Antibody substitutions against a Kribbella protoporphyrinogen oxidase

The target is the menaquinone-dependent protoporphyrinogen oxidase of Kribbella, or possibly one domain of it. The site includes its last helix, the tail that follows, a strand and nearby loops.

Target sequence: MTVLITYATKMGATASIAAAIGVELRAAGFTVDVHELGAVQAVTPYDAVILGSAIYQGRWLPEAVRFLRRHERQLRTRRVWLFHSGPIGTGSRPDQPVPADVARLAREIGAPPVKTFAGDLQPDAVLHHADLERLVGDSRDWQDVRAWSHHIATALETPPAD

Starting antibody Fv: VH: QVQLVQSGAEVKKPGSSVKVSCKASGYTFTNYLISWVRQAPGQGLEWIGGIGTRLGITNYNAKFQGRVTITVDKSTTTAYMELSSLRSEDTAVYFCARLSNKKHYYGMGVWGQGTTVTVSS VL: DIQMTQSPSSLSASVGDRVTITCKASQSVYWVLAWYQQKPGKAPKFLIYAASSLHSGVPDRFSGSGSGTDFTLTISSLQPEDFATYFCQQDYDFPRTFGQGTKLEIK

Modelled complex:
């Protein structure tokens, strides 16, 4: 089982969330590559894809939407999860609607609806800390990332059944 | 045939613990997740938590975090749910369920018969 | 937590009737909604996933529709075995949460 985690980011929060998911999935025993979208040429080497984008003014970054469209056929045959993070406030995040174009693409790919994470997570501190796992466990916002990662891990350990 | 058989009814005092077992048969145990759900008398259903049976990864409803432990024993294909610091409002029927894996959509497709837990002084 | 509210709480109908039960979420769950049937003294039975997809072995007189916050379960021609309590359940966000139930009784 080989997993790609890929992201488009403006301020680094999405990159830090991607890294945290990678830590949790590797700890669960999965082989994981974490790359910016621009470094990903193909999704075909991976059994599963986790893709995130920053969200601004209700829209994903254009390169993330283009990536979903370009790889839509190949993504349909894979297990796909989508997430976003934006500049919206701290603590309890209000609901952030999934942009209509992304929601449609998610359903066409067969992915669950996009997961929303807080955009004010401390991306630089998390990326440069040797103990990223400790930071994820110590804050309520990072506990959401960890919990979501655990749901993905349990899904990946259980093959689809009819 | 696919089956989940739970342990029998329990009467408990407040402050004690209960451990309910859920014996699975008729399928490959490590290929499916197990969830626990309860139903208080005359009330709806409440999700307690779940466990991945191969790696033992748990997710709990925050309402029960700190009081609940869900475990599996792969050698006996049995899941367990232990609830501690029992109160009268924990009186309910407790169900285990195997999740139907529809790619990204999970429903509780196979259920145990339920275990009645009564907490009274 | 996402609250799921069903209407009506109870409903009387005759064999052969078309029945509609609704479920409202306190925030969008998009299409990630399931339906269950429960008879007294028994465990629930899984009917529908992803708002509208029938679980294996479920008769096609059952159908689900809706997205976002508003969902509907329809039974097109009631059979005697359909008198039960019906629950919706969202699986979009944790904890998984259920509606309070709709009891369908024989008229």

All structures and changes in binding described here are computed, and none has been checked by experiment. Numbering runs sequentially along each chain, without an antibody numbering scheme.

What happens when heavy-chain R54E, Y105R and Y106F are made together? The arginine lies against target E157 and hydrogen-bonds with it, while both tyrosines only graze the target. The variant is expected to be a weaker binder, so the start remains the running best. Heavy-chain E54 keeps a bond through its own backbone but loses the one to the backbone of target E157. The new arginine finds no steady partner, and the phenylalanine meets target P112. Repulsion between the glutamates may contribute, though the substitutions cannot be judged separately.

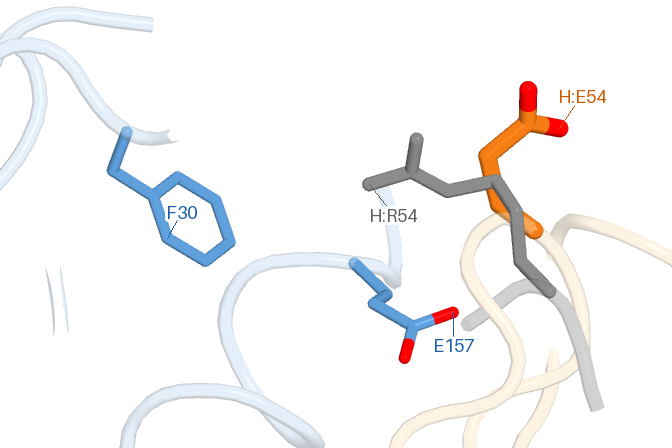
Heavy-chain R54E near target F30 and E157, with the old side chain gray, the new one orange and target residues blue. These views use one predicted model apiece and draw its polar contacts as dashes; the text follows the consensus of the predictions, so the two can differ.

How does heavy-chain I57R fare, replacing an isoleucine that rests on target H150 and T154? It is predicted to be tolerated, with about the same binding, and is not carried forward. The arginine forms a salt bridge with target E157, touches A28 and A153, and hydrogen-bonds to the A28 backbone. These gains plausibly just offset the lost packing.

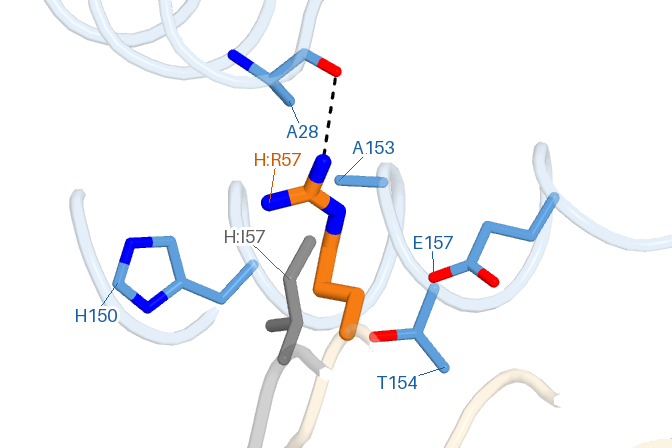
Heavy-chain I57R with target A28, H150, A153, T154 and E157.

What does heavy-chain G109A do, at a CDR-H3 position with no lasting target contact? It is predicted to stabilize the complex and joins the running best. The alanine makes no steady contact either. Elsewhere, light-chain W31 gains packing against target P112, and heavy-chain H104 loses packing against target V80. The contacts offer no clear explanation, although alanine, being less flexible than glycine, might steady the loop.

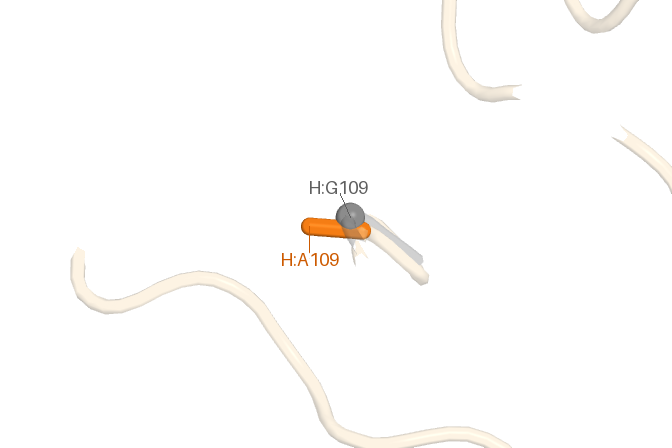
Heavy-chain G109A, with no target residue near enough to be drawn.

What follows from heavy-chain R54F, which puts a ring in place of the arginine bonded to target E157? The variant is predicted to bind far more weakly and is dropped. It yields no reliable model of the complex, so its contacts are unknown. A phenylalanine side chain cannot donate hydrogen bonds, which suggests that the arginine's polar contact matters.

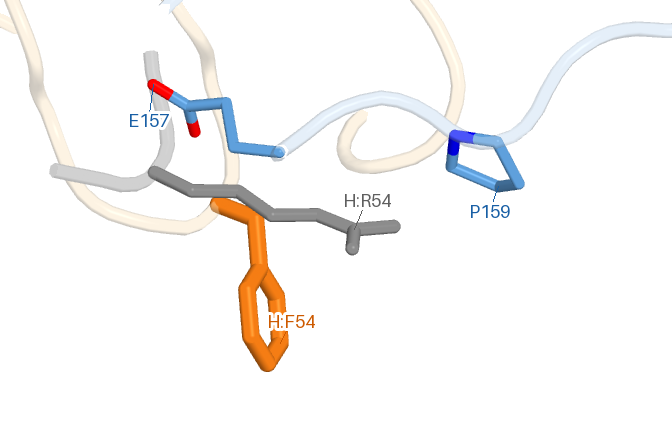
Heavy-chain R54F beside target E157 and P159.

Light-chain Y30 lies against target V98 and P113, so what is the effect of Y30D? The substitution is predicted to be severely damaging, and the running best stands. The antibody cannot be placed with confidence, but a short, charged side chain is probably a poor partner for this nonpolar patch.

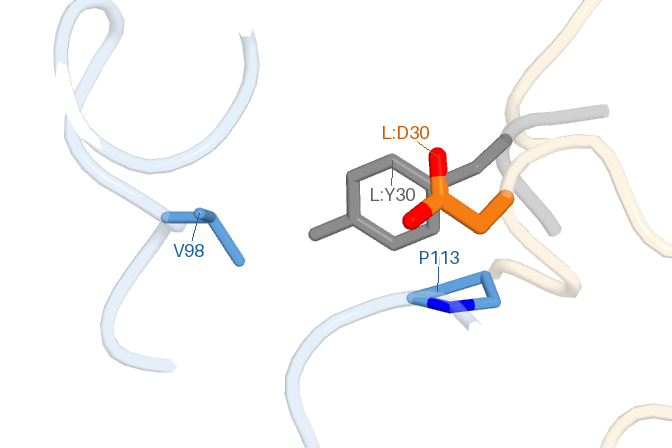
Light-chain Y30D beside target V98 and P113.

What about heavy-chain H104Y, where histidine nestles among target R79, W81, A111 and P112 and hydrogen-bonds to the V80 backbone? This variant is expected to be a stronger binder and becomes the running best. Tyrosine keeps the bond to target V80 and the packing against W81, A111 and P112. No new partner appears, so the larger ring may simply fill the space better.

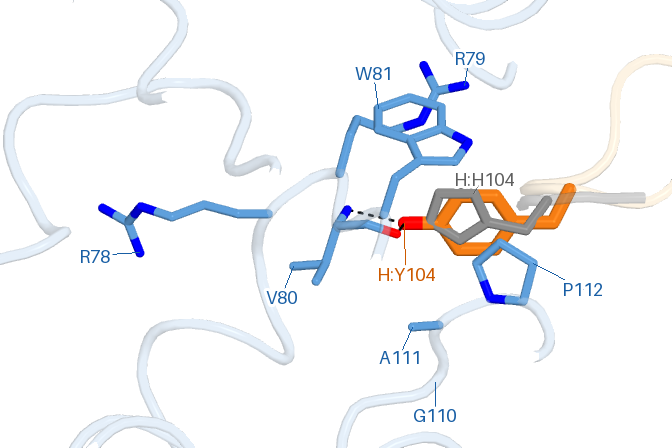
Heavy-chain H104Y among target R78 to W81 and G110 to P112.

How does heavy-chain I57R behave in this background, where the isoleucine still touches target H150 and T154? It is now predicted to destabilize the complex greatly and is set aside. The salt bridge to target E157 forms again, but without the earlier contacts to A28 and A153. Heavy-chain R54, L55 and N59 also lose interactions with target E157, F30 and A147, respectively. Arginine's effect seems to depend on how the surrounding loop sits.

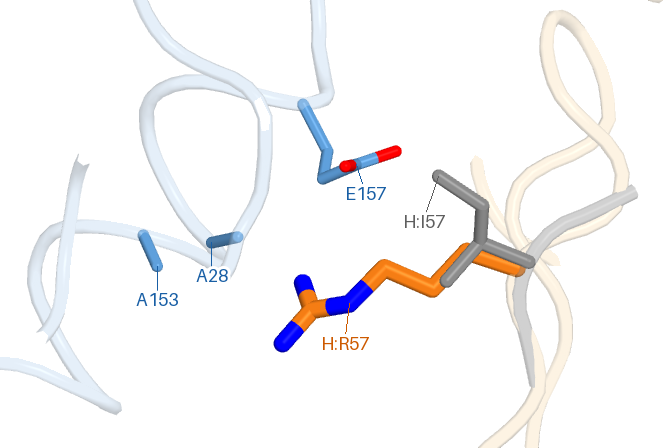
Heavy-chain I57R near target A28, A153 and E157, with the old binder laid onto the new pose.

What comes of heavy-chain N101S? The asparagine hydrogen-bonds to the backbone of target P159, touches P160, and pairs backbone to backbone with A161 and D162. The variant is predicted to bind more weakly and is not kept. Serine only brushes target A161, and is perhaps too short to hold the tail in place.

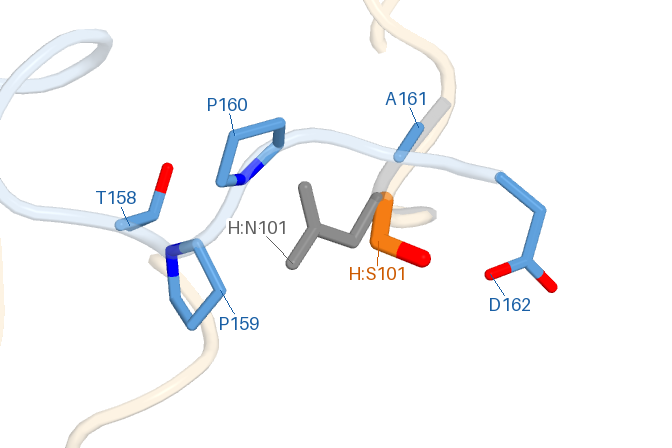
Heavy-chain N101S along target T158 to D162.

How do heavy-chain R54Y and Y104M fare together with light-chain D93W? The old residues bond to target E157, V80 and K115, respectively, and the aspartate also sits near the like-charged target D144. The combination is predicted to be highly damaging and is discarded. No trustworthy arrangement of the complex emerges. Lost polar contacts or added bulk could be responsible, but no substitution can be singled out.

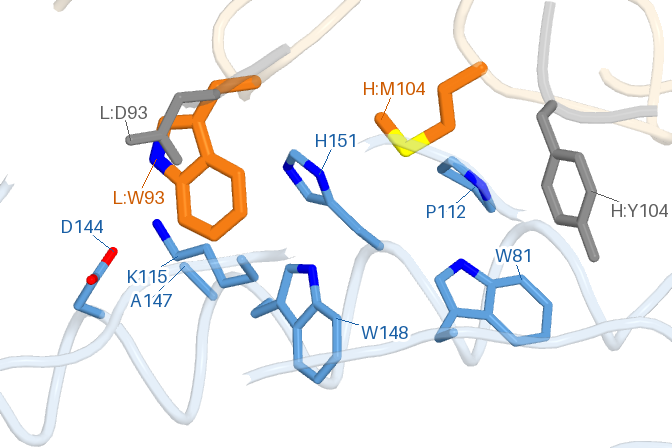
Heavy-chain Y104M and light-chain D93W with target W81, P112, K115, D144, A147, W148 and H151.

What is the result of heavy-chain N31D, R54Q and N59Y? In order, the old residues graze target T158, grip E157 and hydrogen-bond to the A147 backbone. The variant is expected to be a much weaker binder, leaving the running best unchanged. The aspartate still grazes target T158, the glutamine keeps only its backbone bond to E157, and the tyrosine trades the A147 bond for packing on T154. The lost hydrogen bonds are a plausible shared cause.

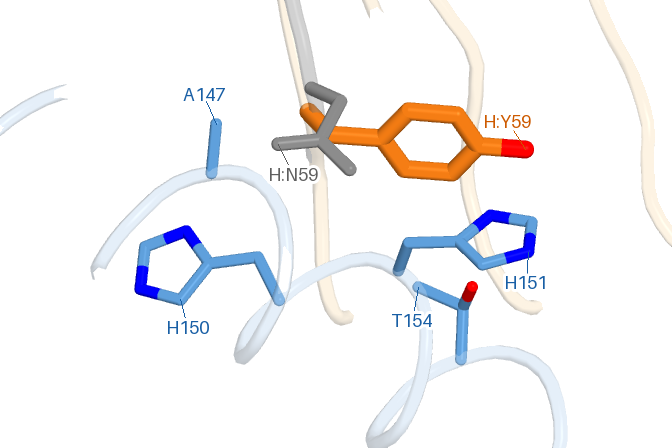
Heavy-chain N59Y near target A147, H150, H151 and T154.

What does heavy-chain N101Y do, enlarging the asparagine that holds the target's tail from P159 to D162? It is predicted to destabilize the complex severely, so asparagine stays. Tyrosine still touches target P160, but the hydrogen bonds to the tail disappear. Taken with the serine variant, this suggests that asparagine's reach and bonding geometry matter more than bulk.

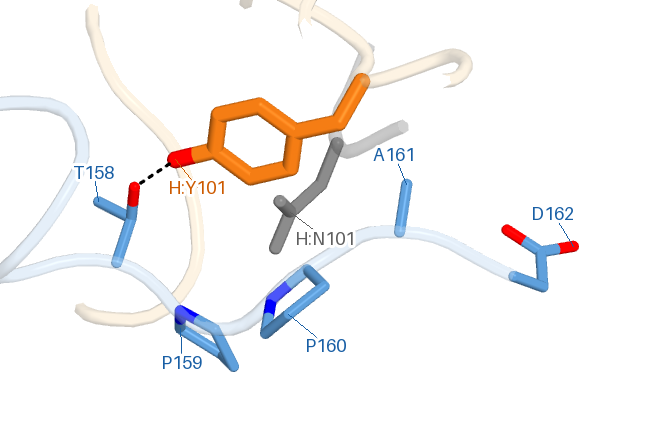
Heavy-chain N101Y along target T158 to D162.

What happens with heavy-chain G52N, T58N and Y104T? The glycine skims target T154 and E157, the threonine's backbone bonds to target H150, and the tyrosine bonds to target V80 beside W81. This variant is predicted to bind far more weakly and is dropped. Its position on the target is too uncertain for contacts to be read. Losing the ring or crowding the glycine's position could each play a part.

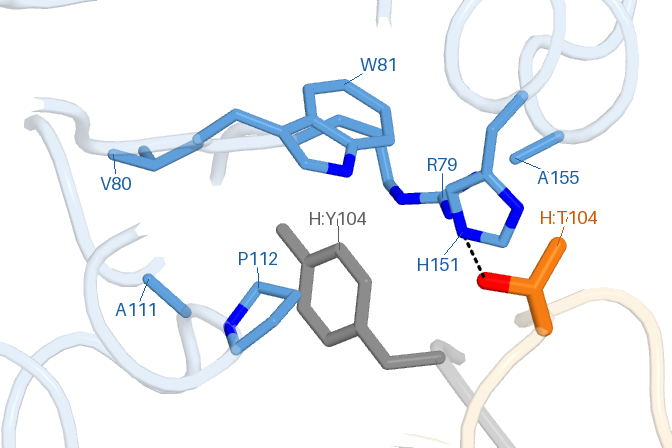
Heavy-chain Y104T among target R79, V80, W81, A111, P112, H151 and A155.

How does light-chain Y30R affect the spot where tyrosine covers target V98 and P113? It is predicted to be damaging, and tyrosine is retained. Arginine keeps contact with target P113 but not V98, and light-chain W31 loses its packing on target P112. Arginine's long hydrocarbon stem may partly stand in for the ring, which would explain a milder predicted loss than with aspartate.

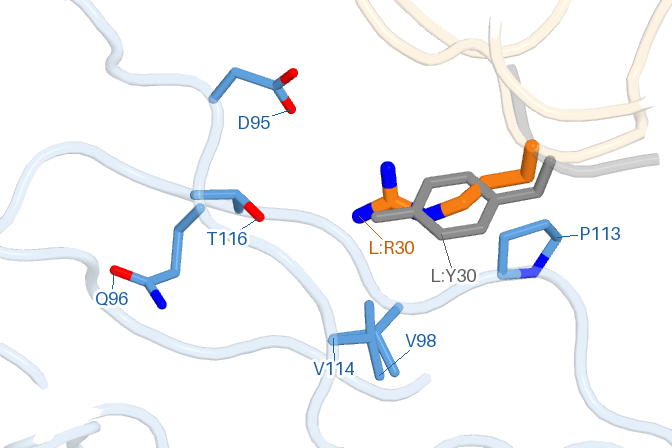
Light-chain Y30R near target D95, Q96, V98, P113, V114 and T116.

What comes of combining heavy-chain K102H with light-chain D93N and F94V? The lysine brushes target D162, the aspartate forms a salt bridge with target K115 close to D144, and the phenylalanine rests on target H151. The set is predicted to be advantageous, and all three enter the running best. Histidine only grazes target R79 and A161, asparagine hydrogen-bonds to K115, and valine sits against A147. Heavy-chain I57 and Y106 also gain packing on target A28 and A155, respectively. Easing repulsion from target D144 while still engaging K115 is a reasonable explanation, but no variant isolates it.

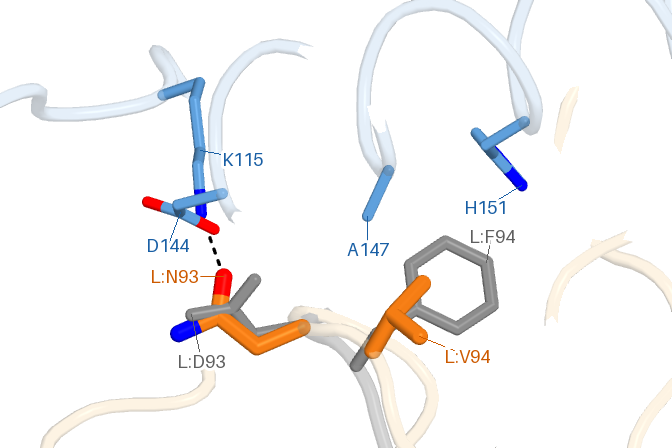
Light-chain D93N and F94V with target K115, D144, A147 and H151.

What is the effect of heavy-chain Y104F, which removes the hydroxyl from a tyrosine that bonds to the backbone of target V80 and touches R79, W81, A111 and P112? The variant is expected to be a far weaker binder and is not adopted. Phenylalanine keeps that packing and extends it to target V80 and G110, but the hydrogen bond is gone. CDR-H2 contacts also shift, with heavy-chain I57 and T58 letting go of target H150. Since histidine and tyrosine both bond to target V80, extra packing probably cannot replace that polar anchor.

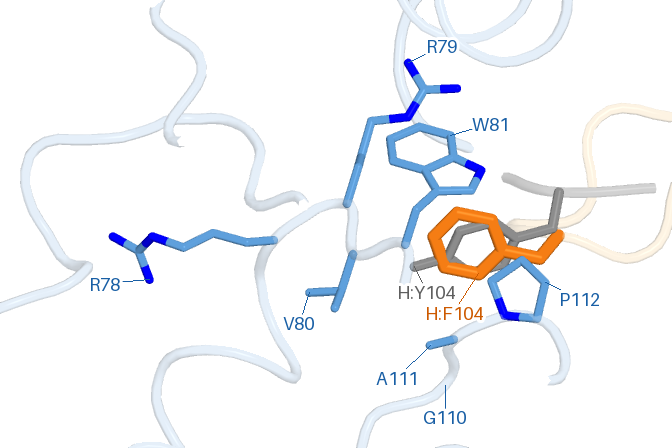
Heavy-chain Y104F among target R78 to W81 and G110 to P112.

The best design overall carries heavy-chain K102H, H104Y and G109A with light-chain D93N and F94V. It is predicted to bind far more tightly than the start, and its interface is modelled with confidence.

Final sequence: VH: QVQLVQSGAEVKKPGSSVKVSCKASGYTFTNYLISWVRQAPGQGLEWIGGIGTRLGITNYNAKFQGRVTITVDKSTTTAYMELSSLRSEDTAVYFCARLSNHKYYYGMAVWGQGTTVTVSS VL: DIQMTQSPSSLSASVGDRVTITCKASQSVYWVLAWYQQKPGKAPKFLIYAASSLHSGVPDRFSGSGSGTDFTLTISSLQPEDFATYFCQQDYNVPRTFGQGTKLEIK

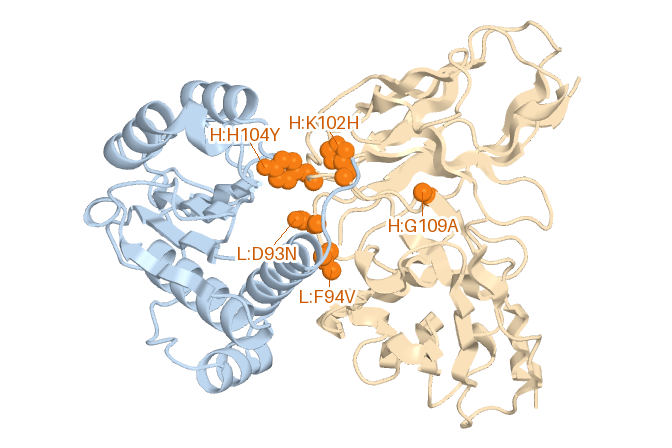
The whole final complex, with the target pale blue, the binder pale orange and side chains that differ from the start as orange spheres.

Against this target, the predictions favor a ring that can also donate a hydrogen bond at heavy-chain 104, with tyrosine the best of those tried for the space by target V80 and W81. They favor asparagine at heavy-chain 101 for the target's tail, arginine at heavy-chain 54 beside target E157, and nonpolar isoleucine at heavy-chain 57 against the helix. Alanine is preferred to glycine at heavy-chain 109, despite making no steady contact.

On the light chain, the predictions favor tyrosine at 30 over target V98 and P113. A neutral amide at light-chain 93 and a smaller nonpolar residue at 94 are supported only as a set with heavy-chain K102H. The substitutions to avoid are those that put a charge on the V98 and P113 patch or give up hydrogen bonds to the target's backbone at V80, E157 and P159.